# Nanobody variants against a Verrucomicrobiota carrier domain

The target is a carrier domain-containing protein from Verrucomicrobiota.

Target sequence: MTTPTKGKTETVRRLILATLPEATGDNPPIFGAGAPLDSLGLVNFLADLEYRLTEELGREIVLASDRAMSQGRSPFRDVASLTDYIVELLAE

Starting nanobody, numbered sequentially along the chain: EVQLVESGGGLVQTGDSLRLSCAASGSTLIILLMAWFRQAPGKQRELVARVTYLGRISYADFAKVRFTISRDTAKQTVYLQMSSLRPEDTAVYYCAVMLADGSYWGQGTQVTVSS

Computed backbone of the complex, before any changes:
């Protein structure tokens, strides 16, 4: 079943926020200056999020992908960047 | 600053094996992904193999049978065992790592496979 891009974006954003329940605002930070997670926290967050995405979408998702290496900025800095990255991963 | 040091390249004959190593240093951040890429003269850089922090491995089609990637997490080191080498494997092989803050690349190591 294919989710429309807008619905897919909203689903991905919801799952990210569910994995980061203390996050507030339109674009909560995840990692970096002023953000809630350190490096180990990010690893645990990504593992939990992969599990949630797999369960919700019915397909295996690997967030630490070589596709992130082609981007100019880390996709893990904030919710908006991570949402866009995951939507791109799902587009095939 | 993250530094990546590749080693193990060289000139070999068709059918030979080589083991590439790449040691990462200079950051306290956890490495999310370690990968090998290669670039032959006049061609685009291409993925050879990758391994994630959870141990998930993926190979390019050309590497599936003949190459093996492995990781020593304690040493922050990734390896590429290349077997049954062919002249078309001639390239500069690059180590790359992904951290939470971005990606970092080694200077590359030359692998040359003669007939």
């Amino acid at each position: 079943m294919t989710t429309p891009t807008k619905g897919k974006t909203e689903t991905v954003r919801r799952l990210i926020l569910a994995t980061l329940p203390e996050a507030t605002g339109d674009n909560p930070p995840i990692f970096g200056a002023g953000a809630p997670l350190d490096s180990l926290g990010l690893v645990n967050f990504l593992a939990d999020l992969e599990y949630r995405l797999t369960e919700e979408l019915g397909r295996e998702i690997v967030l630490a992908s070589d596709r992130a290496m082609s981007q100019g900025r880390s996709p893990f800095r904030d919710v908006a960047s991570l949402t866009d990255y995951i939507v791109e991963l799902l587009a095939e | 600053e993250v530094q990546l040091v590749e080693s193990g390249g060289g000139l070999v004959q068709t059918g030979d094996s080589l083991r590439l190593s790449c040691a990462a240093s200079g950051s306290t951040l956890i490495i999310l992904l370690m990968a090998w890429f290669r670039q032959a003269p006049g061609k685009q850089r291409e993925l050879v193999a990758r391994v994630t922090y959870l141990g998930r491995i993926s190979y390019a089609d050309f590497a599936k049978v003949r190459f093996t990637i492995s990781r020593d997490t304690a040493k922050q080191t990734v390896y590429l065992q290349m077997s049954s080498l062919r002249p078309e494997d001639t390239a500069v092989y690059y180590c790359a790592v992904m951290l939470a803050d971005g990606s970092y690349w080694g200077q590359g190591t030359q692998v040359t496979v003669s007939s």

All structures and binding outcomes here are computational predictions, and none comes from an assay.

## CDR1 beside the target's S39

The first variant changes L to S at position 29 in CDR1, where the leucine rests against the target's F31 and S39. Upon this change, the complex is predicted to form about as readily as with the starting design, which remains the incumbent (the best design so far). The serine loses F31 and only grazes S39, so the leucine's contacts appear to contribute little.

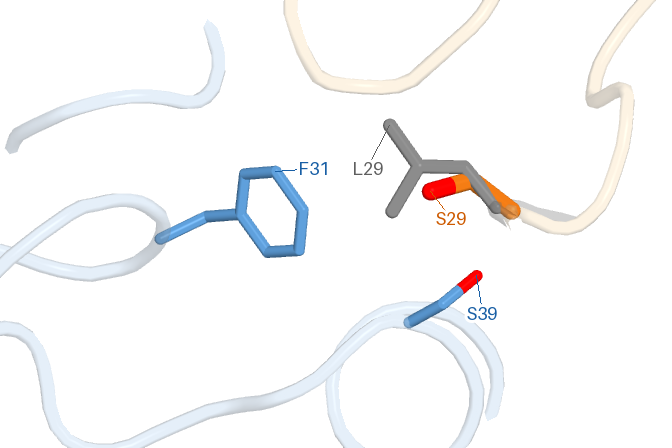
L to S at position 29 near the target's F31 and S39, with the old side chain in gray, the new one in orange and target residues in blue. These views use one predicted model apiece and draw its polar contacts as dashes; the text follows the consensus of the predictions, so the two can differ.

The next change is I to L at position 30. The isoleucine contacts the target's S39, L40 and V43, and its backbone hydrogen-bonds to S39. The computed verdict is that the change destabilizes binding, and it is dropped. Leucine keeps the hydrogen bond and the contacts with S39 and L40 but loses V43. Since the two residues are isomers, the site probably selects for shape, with isoleucine's branch near the backbone fitting this helix better.

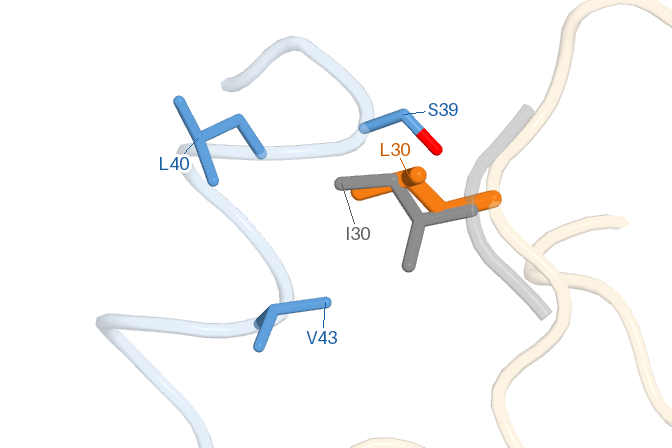
I to L at position 30, with the target's S39, L40 and V43.

## CDR2, CDR3 and the surface around the target's M69

In CDR3, S103 lies against the target's M69, and the variant changes S to I at this position. It is predicted to bind more weakly than the incumbent and is set aside. Isoleucine still meets M69, while the binder's L33 loses contact with the target's D66. The bulkier side chain may shift the neighboring residues without gaining a new partner.

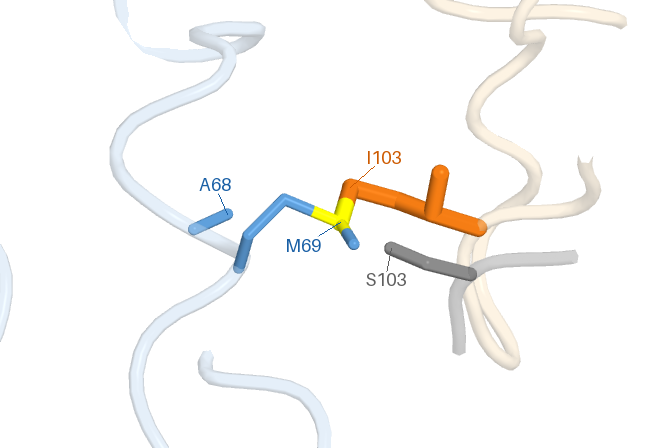
S to I at position 103, with the target's A68 and M69.

Another variant changes Y to H at position 53 in CDR2, where the tyrosine touches the target's V43 and A64. Predicted binding holds steady, and the incumbent stays. Histidine retains only V43; the binder's L32 also loses the target's L46, and its T52 loses A64. A smaller aromatic ring seems adequate here, although the contacts do not explain why these losses cost so little.

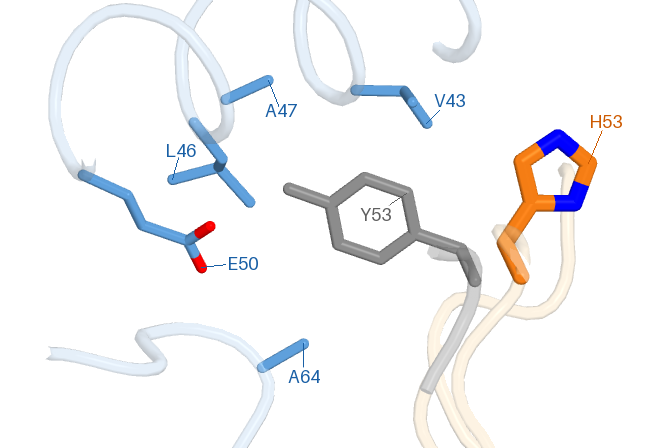
Y to H at position 53, with the target's V43, L46, A47, E50 and A64.

The change of L to D at position 99 replaces a CDR3 leucine that has no steady contact with the target. The predicted outlook for binding is positive, and this variant becomes the incumbent. The aspartate makes no steady contact either. However, the binder's D101 gains a salt bridge with the target's R77, and its R50 gains a hydrogen bond to the target's S65. The benefit is therefore probably indirect: aspartate suits turns and solvent exposure, and may favor a loop shape that presents D101 to R77.

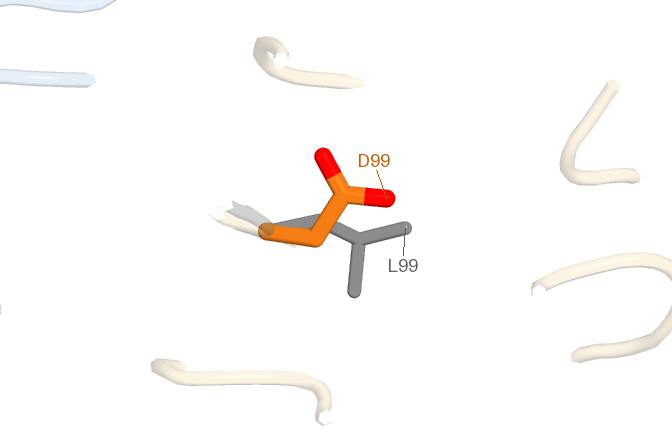
L to D at position 99, with no target residue close enough to be drawn.

With D99 in place, the next variant changes L to Y at position 33 in CDR1. The leucine lies against the target's A64, S65, D66 and M69. The modelled interface is less stable afterward, so leucine is retained. Tyrosine keeps those partners and hydrogen-bonds to D66, while the binder's Y53 gains a hydrogen bond to the target's E50 and its W105 reaches M69. Against this, framework residues F37 and L47 lose the target's M69 and D66, respectively, and the bond from R50 to S65 disappears. The large ring plausibly displaces surrounding contacts that are worth more than those it adds.

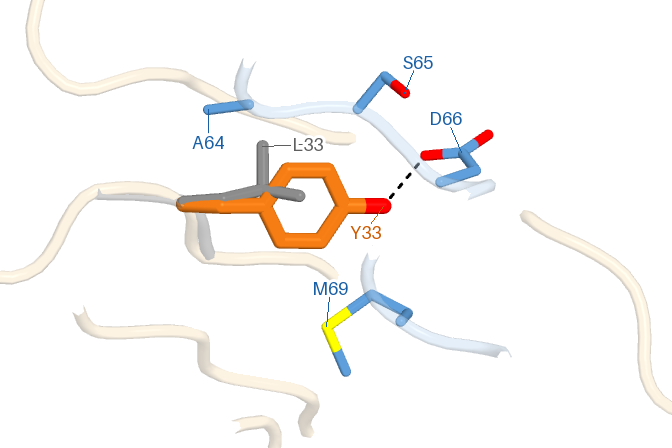
L to Y at position 33, with the target's A64, S65, D66 and M69.

The following change, A to I at position 96, affects a CDR3 alanine that touches the target's M69. With isoleucine, the complex is expected to form less readily, and the change is discarded. I96 still contacts M69, but the binder's M98 no longer does. New contacts from the binder's F37 to the target's D66, and from Y53 to the backbone of the target's A47, do not compensate. The added bulk likely crowds the space that holds M69.

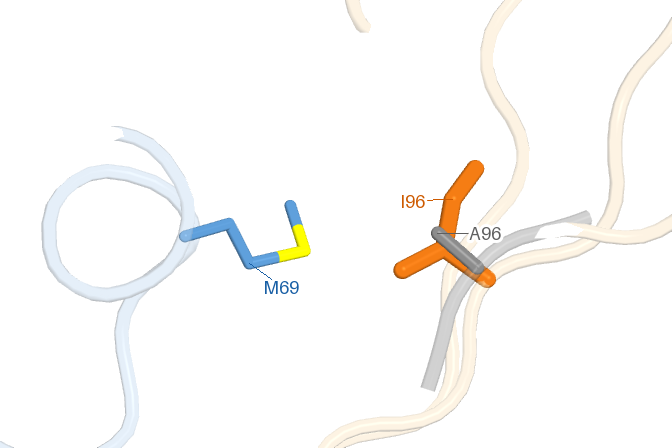
A to I at position 96, with the target's M69.

## CDR3 near the target's F31 and F76

A100 of the binder touches the target's F31 and makes a backbone hydrogen bond to its S74. The variant changes A to G at this position. The change is computed to stabilize binding, and the design carrying D99 and G100 becomes the incumbent. Glycine gives up F31 but keeps the bond to S74. Backbone hydrogen bonds also appear between the binder's D101 and the target's R77, and between the binder's Y53 and the target's A47. Having no side chain, glycine may let the loop sit closer or adopt a turn that is strained for other residues.

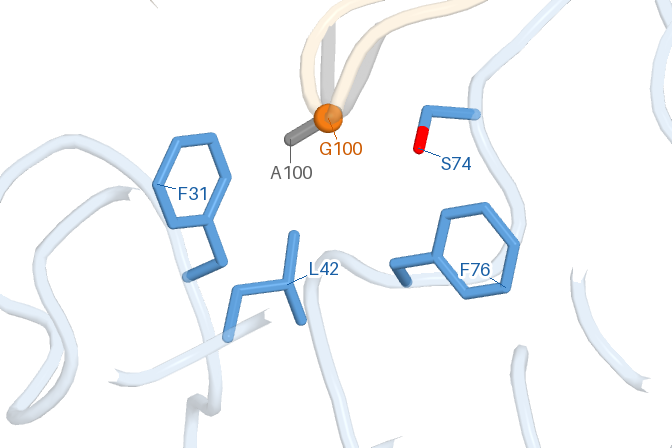
A to G at position 100, with the target's F31, L42, S74 and F76.

Nearby, M to L at position 98 alters a methionine that contacts the target's A64, A68, M69 and F76. Variant and incumbent are predicted to bind about equally, so methionine stays. Leucine keeps all but A64. The binder's S103 gains a hydrogen bond to the backbone of M69, while D101 loses its salt bridge with the target's R77. Either hydrophobic side chain appears to cover this patch adequately, and the polar gain and loss may offset each other.

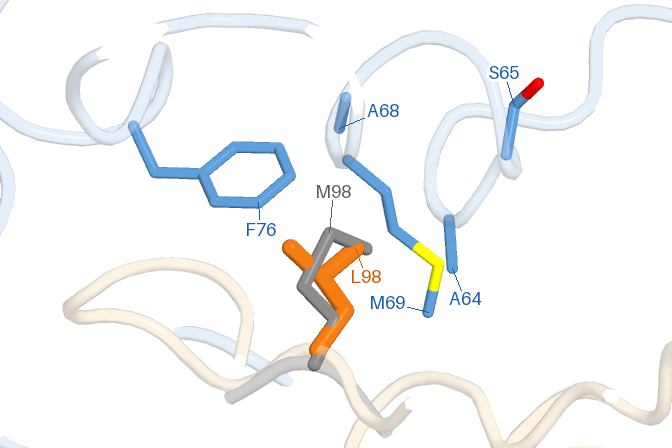
M to L at position 98, with the target's A64, S65, A68, M69 and F76.

## Hydrophobic contacts and the acidic edge

Returning to CDR1, a variant changes I to F at position 30, where isoleucine contacts the target's S39, L40 and V43 and forms the backbone hydrogen bond to S39. Predicted binding deteriorates, and isoleucine is kept. Phenylalanine touches only V43, and the hydrogen bond is lost, perhaps because the ring holds the backbone away from the helix. Together with the leucine variant, this suggests that hydrophobicity alone is insufficient at this site.

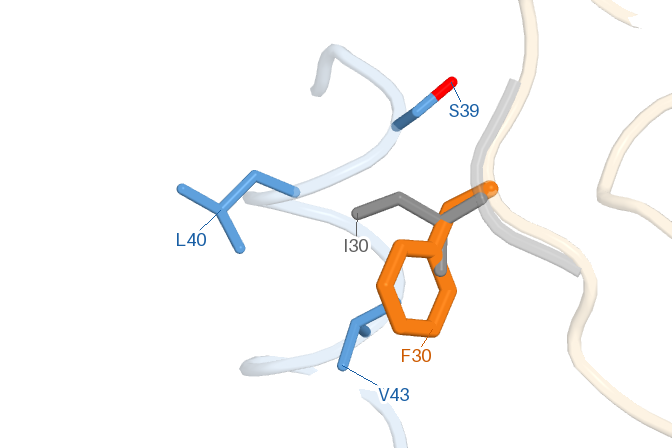
I to F at position 30, with the target's S39, L40 and V43.

In CDR2, R56 lies along the target's E60 and V62 and forms a salt bridge with E60. The change is R to S at this position. The computed outlook is neutral, and the incumbent stands. Serine merely brushes V62, the salt bridge is gone, and the binder's Y53 loses its bond to the target's A47. Salt bridges exposed to water often yield little net energy, which may be the case here.

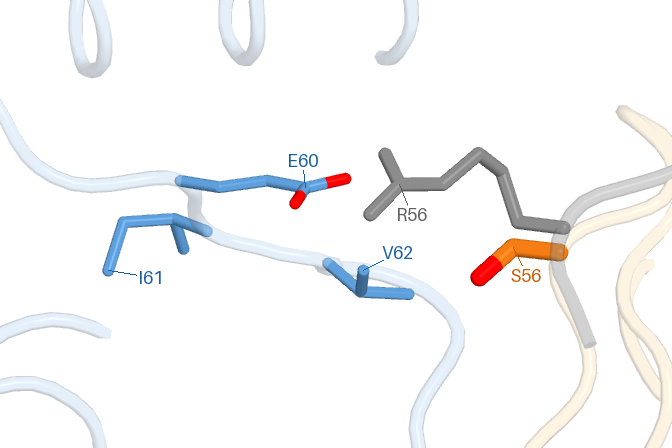
R to S at position 56, with the target's E60, I61 and V62.

The next variant changes A to Q at position 96, the alanine beside the target's M69. The resulting interface is predicted to be less stable, and the change is not kept. Glutamine loses M69 and makes only a faint contact with the target's D66. The binder's F37 moves from M69 to D66, L33 loses the target's A64, and Y53 gains a hydrogen bond to the target's E50. Because both polar glutamine and nonpolar isoleucine fare poorly, size is the likely common cause.

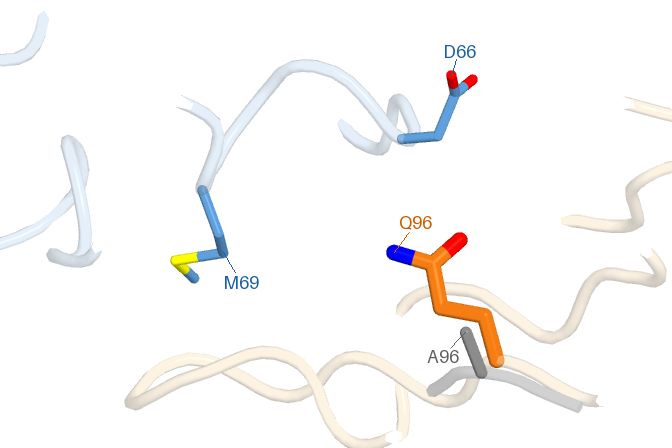
A to Q at position 96, with the target's D66 and M69.

The change of L to T at position 32 replaces a CDR1 leucine seated against the target's L46 and F76. The complex is predicted to form far less readily, and leucine stays. Threonine reaches neither residue and only skims the target's V43 and A64. The binder's T52 also loses A64, while its A35 gains the target's M69. The shorter, more polar side chain probably leaves a hydrophobic pocket unfilled, which points to L32 as an anchor.

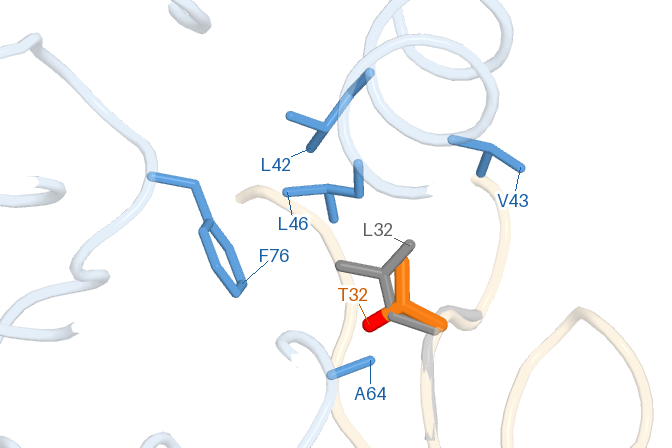
L to T at position 32, with the target's L42, V43, L46, A64 and F76.

## Loop positions across the interface

Another variant changes G to D at position 100, where the glycine backbone bonds to the target's S74. The computed verdict is strongly destabilizing, and glycine is retained. The variant cannot be placed reliably on the target, so its contacts are unknown and any explanation is tentative. If even alanine is less favorable than glycine, a larger, charged side chain may be hard to accommodate near the target's nonpolar F31 and F76.

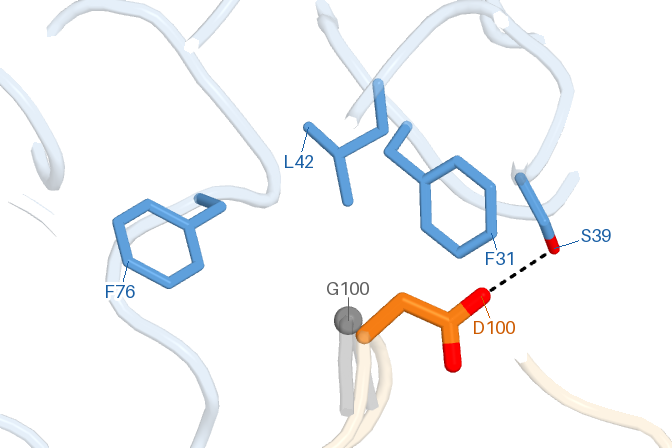
G to D at position 100, with the target's F31, S39, L42 and F76.

The change of R to L at position 56 again replaces the arginine that pairs with the target's E60 and touches its V62. The variant is expected to bind about as well as the incumbent, which stays. Leucine has only a marginal contact with V62, and the binder's D101 loses its backbone bond to the target's R77. With serine and leucine both tolerated, the charge at this position appears dispensable.

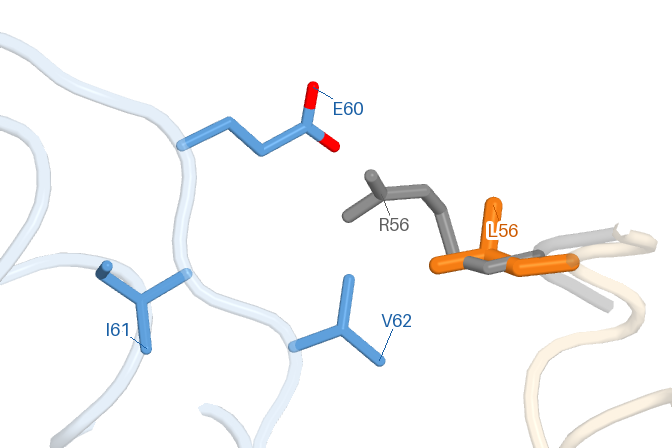
R to L at position 56, with the target's E60, I61 and V62.

The next change is A to G at position 96, where the alanine's methyl group meets the target's M69. Modelled binding holds steady, and alanine is kept. Glycine scarcely contacts M69, but the binder's W105 now does, and its F37 gains the target's D66. Taken with the isoleucine and glutamine variants, this suggests that position 96 mainly needs to leave room for M69.

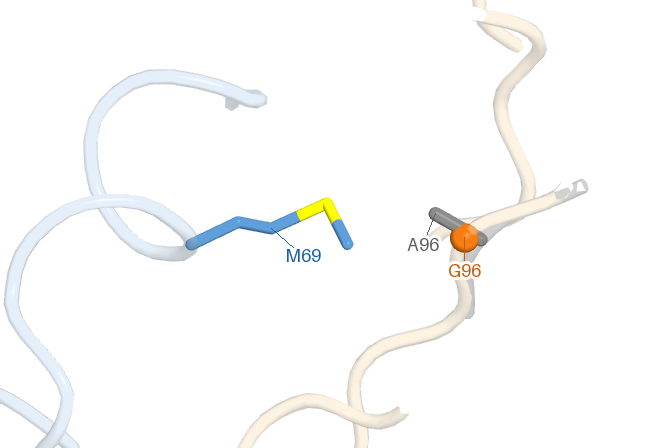
A to G at position 96, with the target's M69.

At position 29, a variant changes L to F, replacing the leucine that touches the target's F31 and S39. The predicted outlook is neutral, and the incumbent is unchanged. Phenylalanine keeps both contacts, with no evident benefit from placing a ring beside F31. As serine is also tolerated, this position probably lies at a permissive edge of the interface.

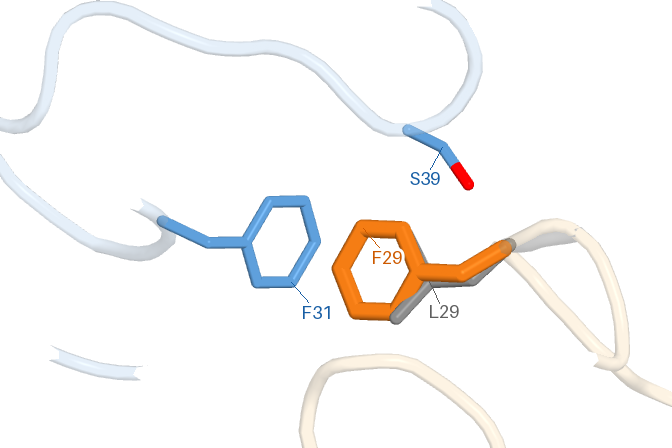
L to F at position 29, with the target's F31 and S39.

## The final design and what the target favors

The best design overall carries L to D at position 99 and A to G at position 100. It is predicted to bind far better than the starting nanobody, with moderate confidence in the modelled interface.

Final sequence: EVQLVESGGGLVQTGDSLRLSCAASGSTLIILLMAWFRQAPGKQRELVARVTYLGRISYADFAKVRFTISRDTAKQTVYLQMSSLRPEDTAVYYCAVMDGDGSYWGQGTQVTVSS

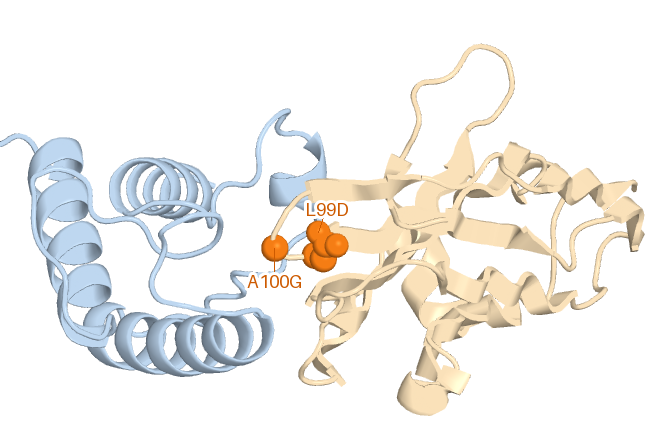
The whole final complex, with the target in pale blue, the binder in pale orange and side chains that differ from the start as orange spheres.

The predictions favor closely fitted aliphatic side chains in CDR1: isoleucine at position 30 against the target's S39, L40 and V43, leucine at 32 against L46 and F76, and leucine at 33 against A64, S65, D66 and M69. Around the target's M69, they favor alanine or glycine at binder position 96, serine over isoleucine at 103, and methionine or leucine at 98. Aspartate at 99 and glycine at 100 are preferred, apparently because they help CDR3 meet the target's S74 and R77. The binder's R50 forms a salt bridge with the target's D66 in both the starting and final models, but its contribution is untested.

Binder positions 29, 53 and 56 accept the substitutions tried, with no predicted gain. The predictions argue against added bulk at 33, 96 and 103, against leucine or phenylalanine at 30, and most strongly against threonine at 32 or aspartate at 100.